Q: An asparagine on a helix of this bacterial BrnT family toxin sits among the hydrogen-bonding side chains of a nanobody. How is it held?

The target: MVKFKTYEWDSENTSHILRHEVIPNEVEEACYNNPVLLKTREGRYLALGRSDAGRYLSVVLIPKGKGAVRVITARDMDYKERNLFERKKK

The starting nanobody: QVQLQESGGGLVQAGGSLRLSCAVSGITFSILVMYWYRQAPGKQRELVAIIDTSGNAYYADSAKGRFTISRDNTKNTVYLQMDNLKPEDTAVYYCNAFWNNQRYWGQGTQVTVSS

Predicted structure:
């Protein structure tokens, strides 16, 4: 039930995810479409979710308070992440 | 009442130019990453260009060198200047933003490039 209100995007993180052929819209969709969220170290989260077009994305975020998040990186899920996502969605 | 409204489309000969505009209201424009997408008949909607909050632009390969995205935060408007147009650029062009867990699309503006 966690819903992020805003996403911090700048040239650094936008360019970073573009290296994986991922655009900000896809990240926001994956994080909105009922993702599997896992807390990771240093206050970060791993979000495993699907874009509106059905792409399986792995997103690392850091919350910034008041519903804001900064995206650290995003890429296609690897096979371990895909398996975890499918298992948690059963 | 967030609204995105595109304008500036039309019919143009190959090699010509058009400038599209997208006026944004109902949200704080300066914090938005803005996008142009296009959709040709029978094809999936595809990214054309991105402009971030600092004004940095990123382009799909099909647009590089011919299209320029820009923004004017005093007018809450994003633009797409399209030069050296080709028939394959024929599509409905949409501006897009995501804010507060909602995705907003304009109604689109038709661009038709004749040979």

A: That is the target's N25, held by the binder's Y35, Y37 and N96. Numbering is sequential along each chain, with no antibody scheme. Every structure and binding outcome here is computed, not measured.

Q: The first round changes D to E at position 52, N to R at 100 and R to H at 103. Is a gain of affinity predicted?

A: Yes, predicted affinity improves, making this the running best. In CDR2, the longer E52 trades a hydrogen bond to the target's S11 backbone for packing on D10, S11 and T14. In CDR3, R100 loses a backbone bond to K5, while H103 gives up salt bridges to the target's E29 and D52, instead hydrogen-bonding to E29 and packing on N25. The pose also shifts, so no single mutation earns the credit.

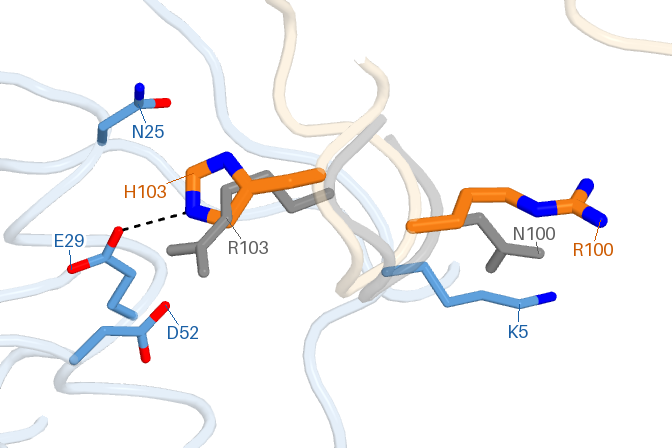
R to H at 103 and N to R at 100 near the target's K5, N25, E29 and D52, with old side chains gray, new ones orange and target residues blue. Here and below, any dashes link polar atoms that lie close in one sampled model; the description keeps to bonds found in a majority of the models.

Q: With L to P at position 32 and Y to H at 58, would it bind less well than the running best?

A: Yes, far less well in the prediction. CDR1's position 32 makes no stable contact either way, and H58 in CDR2 keeps tyrosine's packing on the target's T14, S15 and L18. The binder's T53 loses its hydrogen bond to the W9 backbone, but the contacts hardly explain so large a drop.

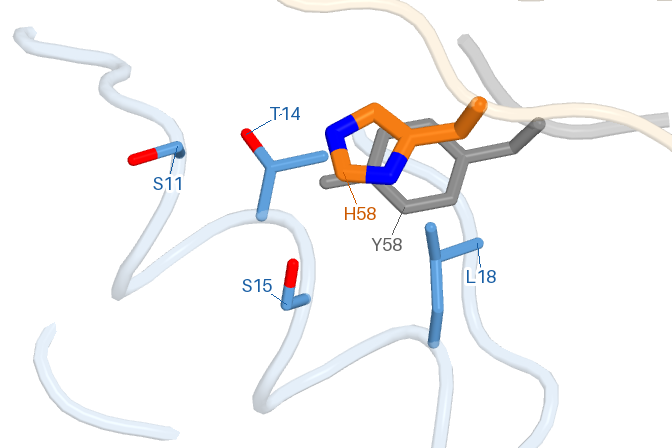
Y to H at 58 beside the target's T14, S15 and L18.

Q: If the binder carried V to I at position 33, E to N at 52 and N to T at 56, would binding strengthen?

A: No, it is predicted to weaken sharply, with no reliable pose. V33 in CDR1 rests on the target's W9, while E52 and N56 in CDR2 meet around S11. Shortening E52 may cost reach, though the mutations cannot be separated.

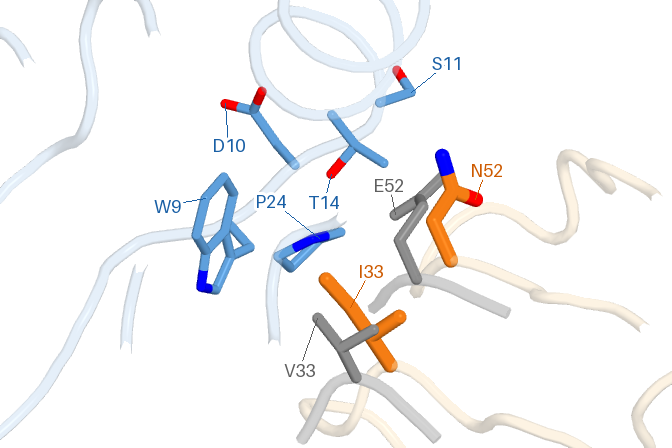
E to N at 52 and V to I at 33 near the target's W9, S11 and T14.

Q: Up, down or flat: S to D at position 54, Y to L at 58 and N to L at 101?

A: Far down, by prediction, and the binder cannot be placed confidently. S54 in CDR2 only grazes the target's S11, and N101 in CDR3 lies against Y32. Leucine at 58 may cover the helix less well than a broad ring.

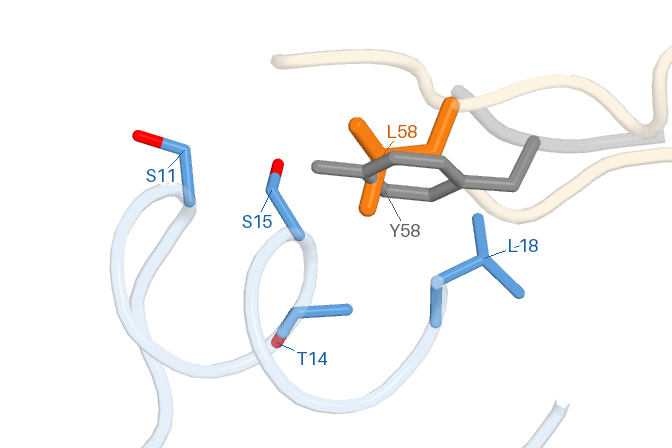
Y to L at 58 by the target's T14, S15 and L18.

Q: Do T to S at position 53, Y to V at 58 and N to A at 101 gain affinity?

A: No, predicted affinity falls steeply, leaving the pose uncertain. All three side chains shrink, plausibly thinning the fit at the target's W9 backbone, the T14 to L18 stretch and Y32, respectively.

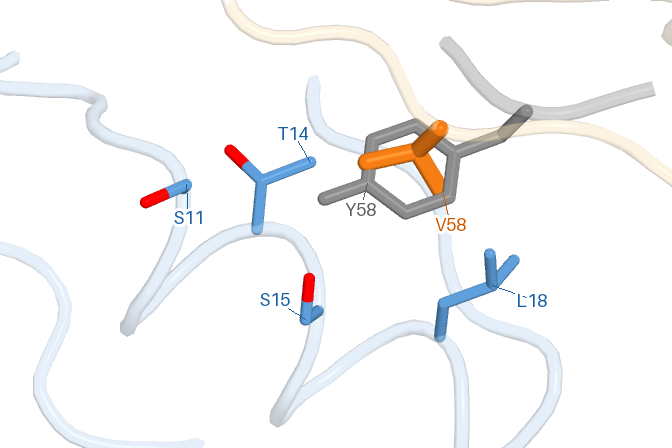
Y to V at 58 facing the target's T14, S15 and L18.

Q: Would E to N at position 52 with N to L at 96 bind less well?

A: Yes, much less well in the model, which finds no dependable pose. Besides shortening E52 again, this removes the CDR3 amide that bonds to the target's N25. Leucine's side chain cannot hydrogen-bond.

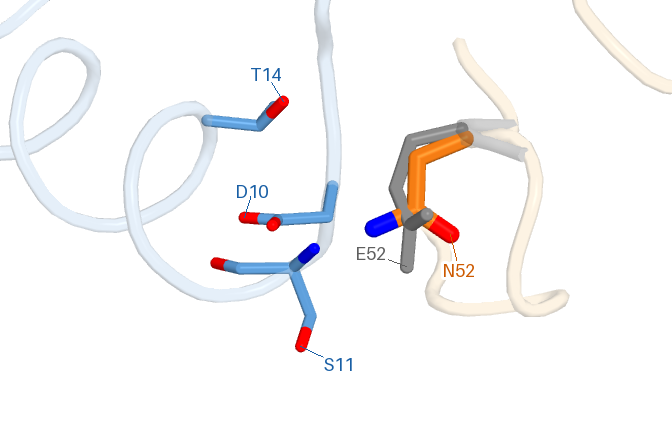
E to N at 52, laid onto the earlier pose, near the target's D10, S11 and T14.

Q: Would binding strengthen with V to I at position 33, Y to L at 58 and F to K at 98?

A: No, it is expected to weaken greatly, and no pose is convincing. F98 in CDR3 packs on the target's E28. Lysine might pair with that acid, but nothing shows it does, and the rings at 58 and 98 vanish together.

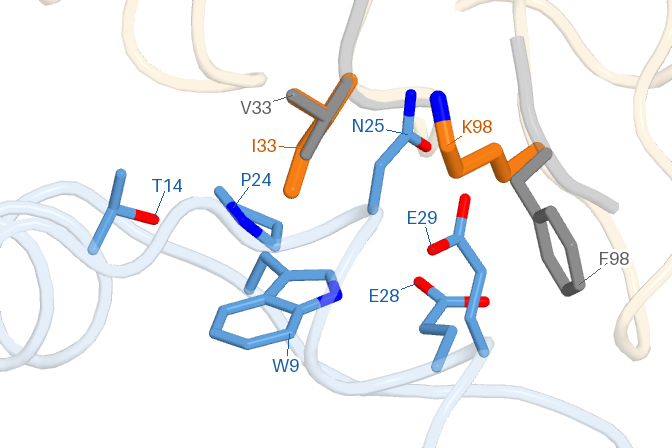
F to K at 98 and V to I at 33, laid onto the earlier pose, near the target's W9 and E28.

Q: Up, down or flat: Y to I at position 35, E to D at 52 and N to V at 56?

A: Steeply down in the prediction, without a trustworthy pose. Y35 in CDR1 packs on the target's N25 and bonds to its side chain and backbone. Isoleucine lacks that reach and hydroxyl, a plausible cost, though both CDR2 mutations also alter side chains touching S11.

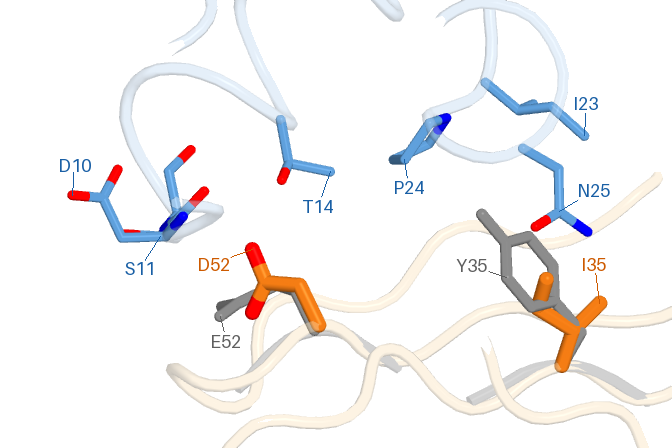
E to D at 52 and Y to I at 35, laid onto the earlier pose, near the target's S11 and N25.

Q: Is E to D at position 52 with N to T at 96 a gain?

A: No, predicted affinity drops heavily. The binder's D52 regains its original bond to the S11 backbone in place of E52's packing. T96 only brushes the target's N25, the framework's Y37 loses its bond there, and H103's packing moves from N25 to E29. A loosened hold on N25 is a likely contributor.

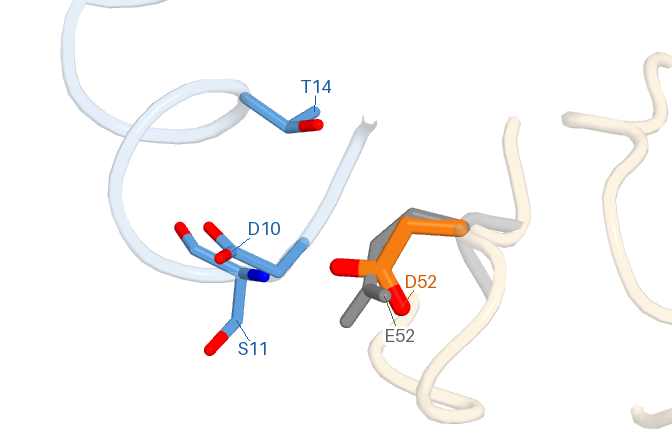
E to D at 52 beside the target's D10, S11 and T14.

Q: Would I to P at position 31, L to P at 32 and V to F at 33 bind less well?

A: No, it is predicted to bind better and becomes the running best. In CDR1, P31 makes no stable contact, P32 now meets the target's W9, and F33 extends from W9 to T14 and P24. The ring probably fills space that valine left, and prolines may stiffen the loop. The gain comes despite losing T53's bond to W9, E52's packing on S11 and H103's on N25. P32 also appeared in an earlier loss, so context seems to matter.

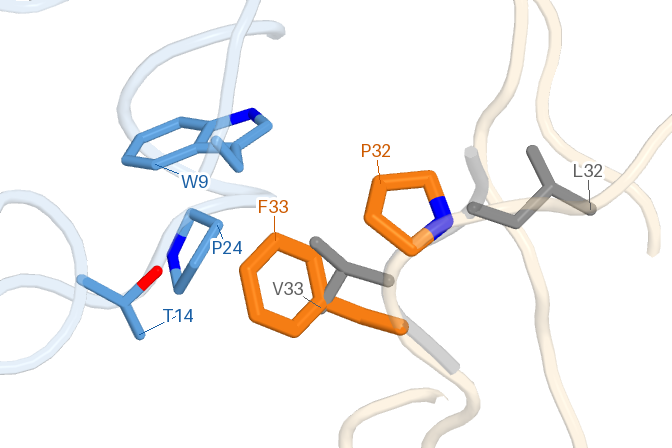
V to F at 33 and L to P at 32 by the target's W9, T14 and P24.

Q: Would I to V at position 50, N to D at 96 and W to Y at 99 strengthen binding?

A: No, modelled binding weakens greatly, with no settled pose. I50 in CDR2 packs on the target's I23, and W99 in CDR3 skims T6. Aspartate at 96 cannot donate a hydrogen bond to N25 and brings negative charge toward the helix bearing E28 and E29, which may hurt.

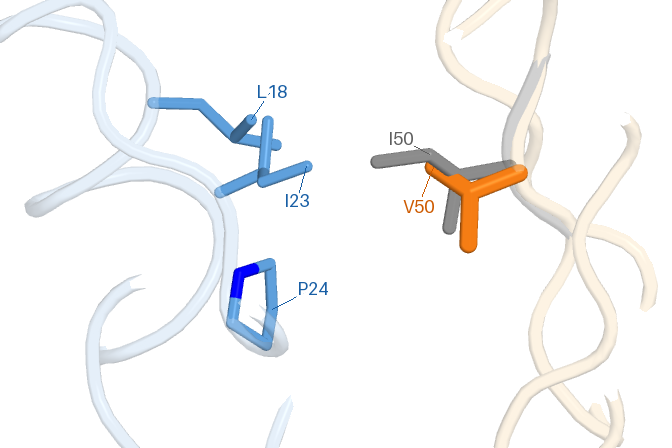
I to V at 50, laid onto the earlier pose, near the target's L18, I23 and P24.

Q: Up, down or flat: N to T at position 56, Y to L at 58 and F to K at 98?

A: Far down, as computed, and the placement is unreliable. N56 hardly reaches the target's S11 here, so losing Y58's packing on T14 and L18, or F98's on E28, seems likelier to matter.

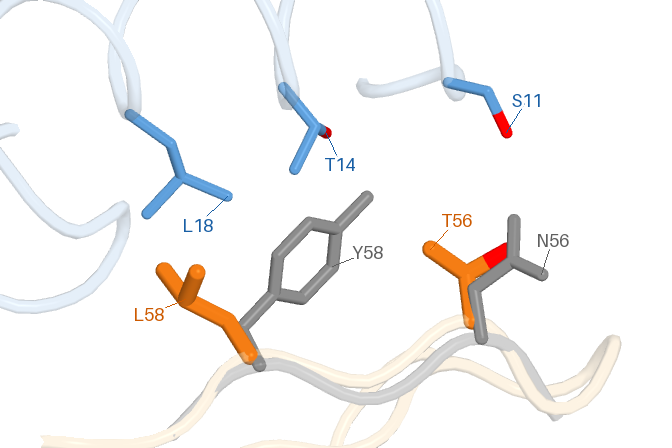
Y to L at 58 and N to T at 56, laid onto the earlier pose, near the target's S11, T14 and L18.

Q: Do N to K at position 96 and H to M at 103 gain affinity?

A: No, predicted affinity plunges, and no credible pose emerges. Lysine may be too long for the spot beside the target's N25, and methionine cannot replace H103's current hydrogen bonds to the target's E29 and D52.

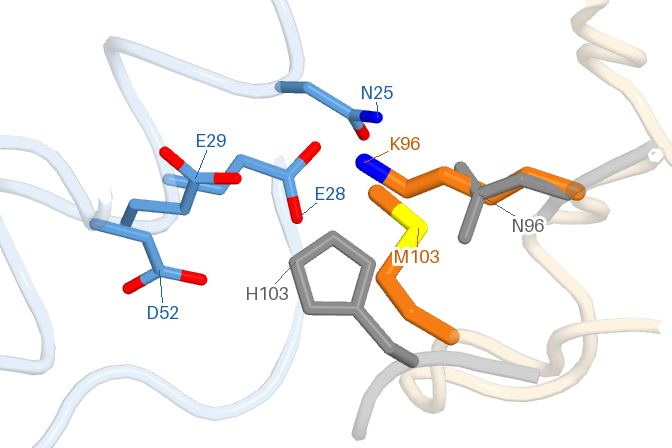
H to M at 103 and N to K at 96, laid onto the earlier pose, near the target's N25, E29 and D52.

Q: Would F to L at position 98 with R to E at 100 bind less well?

A: No, it is predicted to bind better and takes over as the running best. L98 packs on the target's N25 and Y32 as well as E28, and H103 gains a hydrogen bond to Y32. E100 touches T6 as arginine did. Leucine may nestle more closely, and an acid may suit the nearby K5, but neither is tested alone.

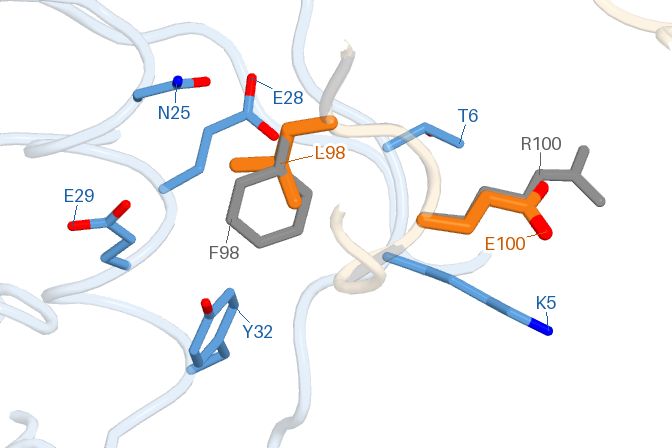
F to L at 98 and R to E at 100 near the target's T6, N25, E28 and Y32.

Q: Would F to L at position 33, Y to D at 35 and L to Y at 98 strengthen binding?

A: No, it is expected to weaken markedly, with the pose in doubt. This removes the rings lying on the target's W9 and N25 and enlarges the side chain beside E28 and Y32. Any of these could disturb the fit.

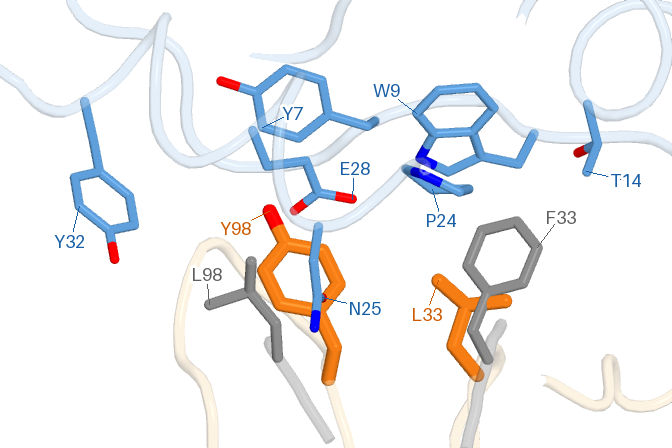
L to Y at 98 and F to L at 33, laid onto the earlier pose, near the target's W9, E28 and Y32.

Q: Up, down or flat: Y to S at position 58 and E to R at 100?

A: Far down in the prediction. S58 loses the target's T14 and scarcely reaches L18, while R100 only grazes K5 and T6. E52's hydrogen bond to S11 disappears, as do the contacts of L98 and H103 with Y32. Earlier running bests tolerated R100, so the missing tyrosine is the stronger suspect.

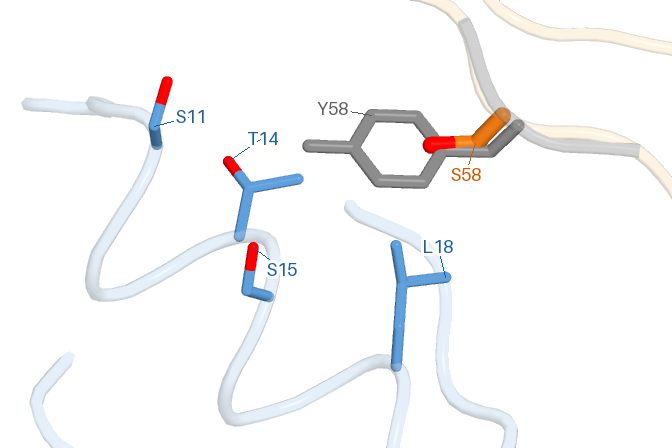
Y to S at 58 facing the target's T14, S15 and L18.

Q: Which design is best overall?

A: The one carrying P31, P32, F33, E52, L98, E100 and H103. It is predicted to bind far better than the start, with a confidently modelled interface.

Its sequence: QVQLQESGGGLVQAGGSLRLSCAVSGITFSPPFMYWYRQAPGKQRELVAIIETSGNAYYADSAKGRFTISRDNTKNTVYLQMDNLKPEDTAVYYCNALWENQHYWGQGTQVTVSS

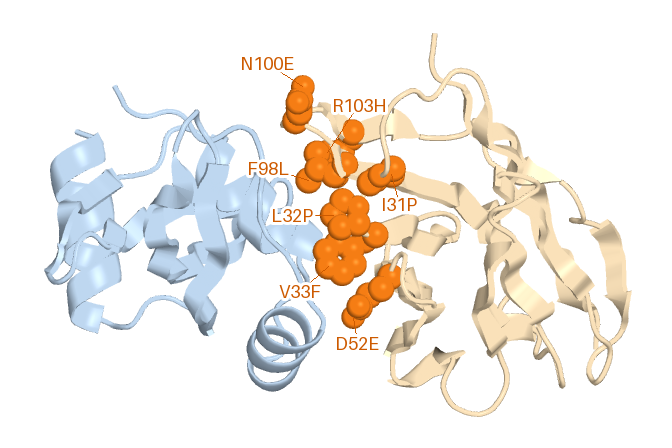
The final complex, target pale blue and binder pale orange, with side chains that differ from the start as orange spheres.

Q: What does this target want from a binder?

A: The predictions favor hydrogen-bonding partners around its N25, namely the binder's Y35, Y37 and N96. Around those they favor nonpolar packing: P32 and F33 on W9, L47 and I50 on I23, Y58 on T14 and L18, and L98 against N25, E28 and Y32. Polar side chains complete the interface, with E52 and N56 bonding to S11, N101 to the F4 backbone, and H103 to the target's E29, Y32 and D52.

They argue against replacing the binder's Y35, Y58 or N96, or shortening E52. Every variant doing so fares far worse, though each carries other mutations, so these are patterns rather than isolated effects.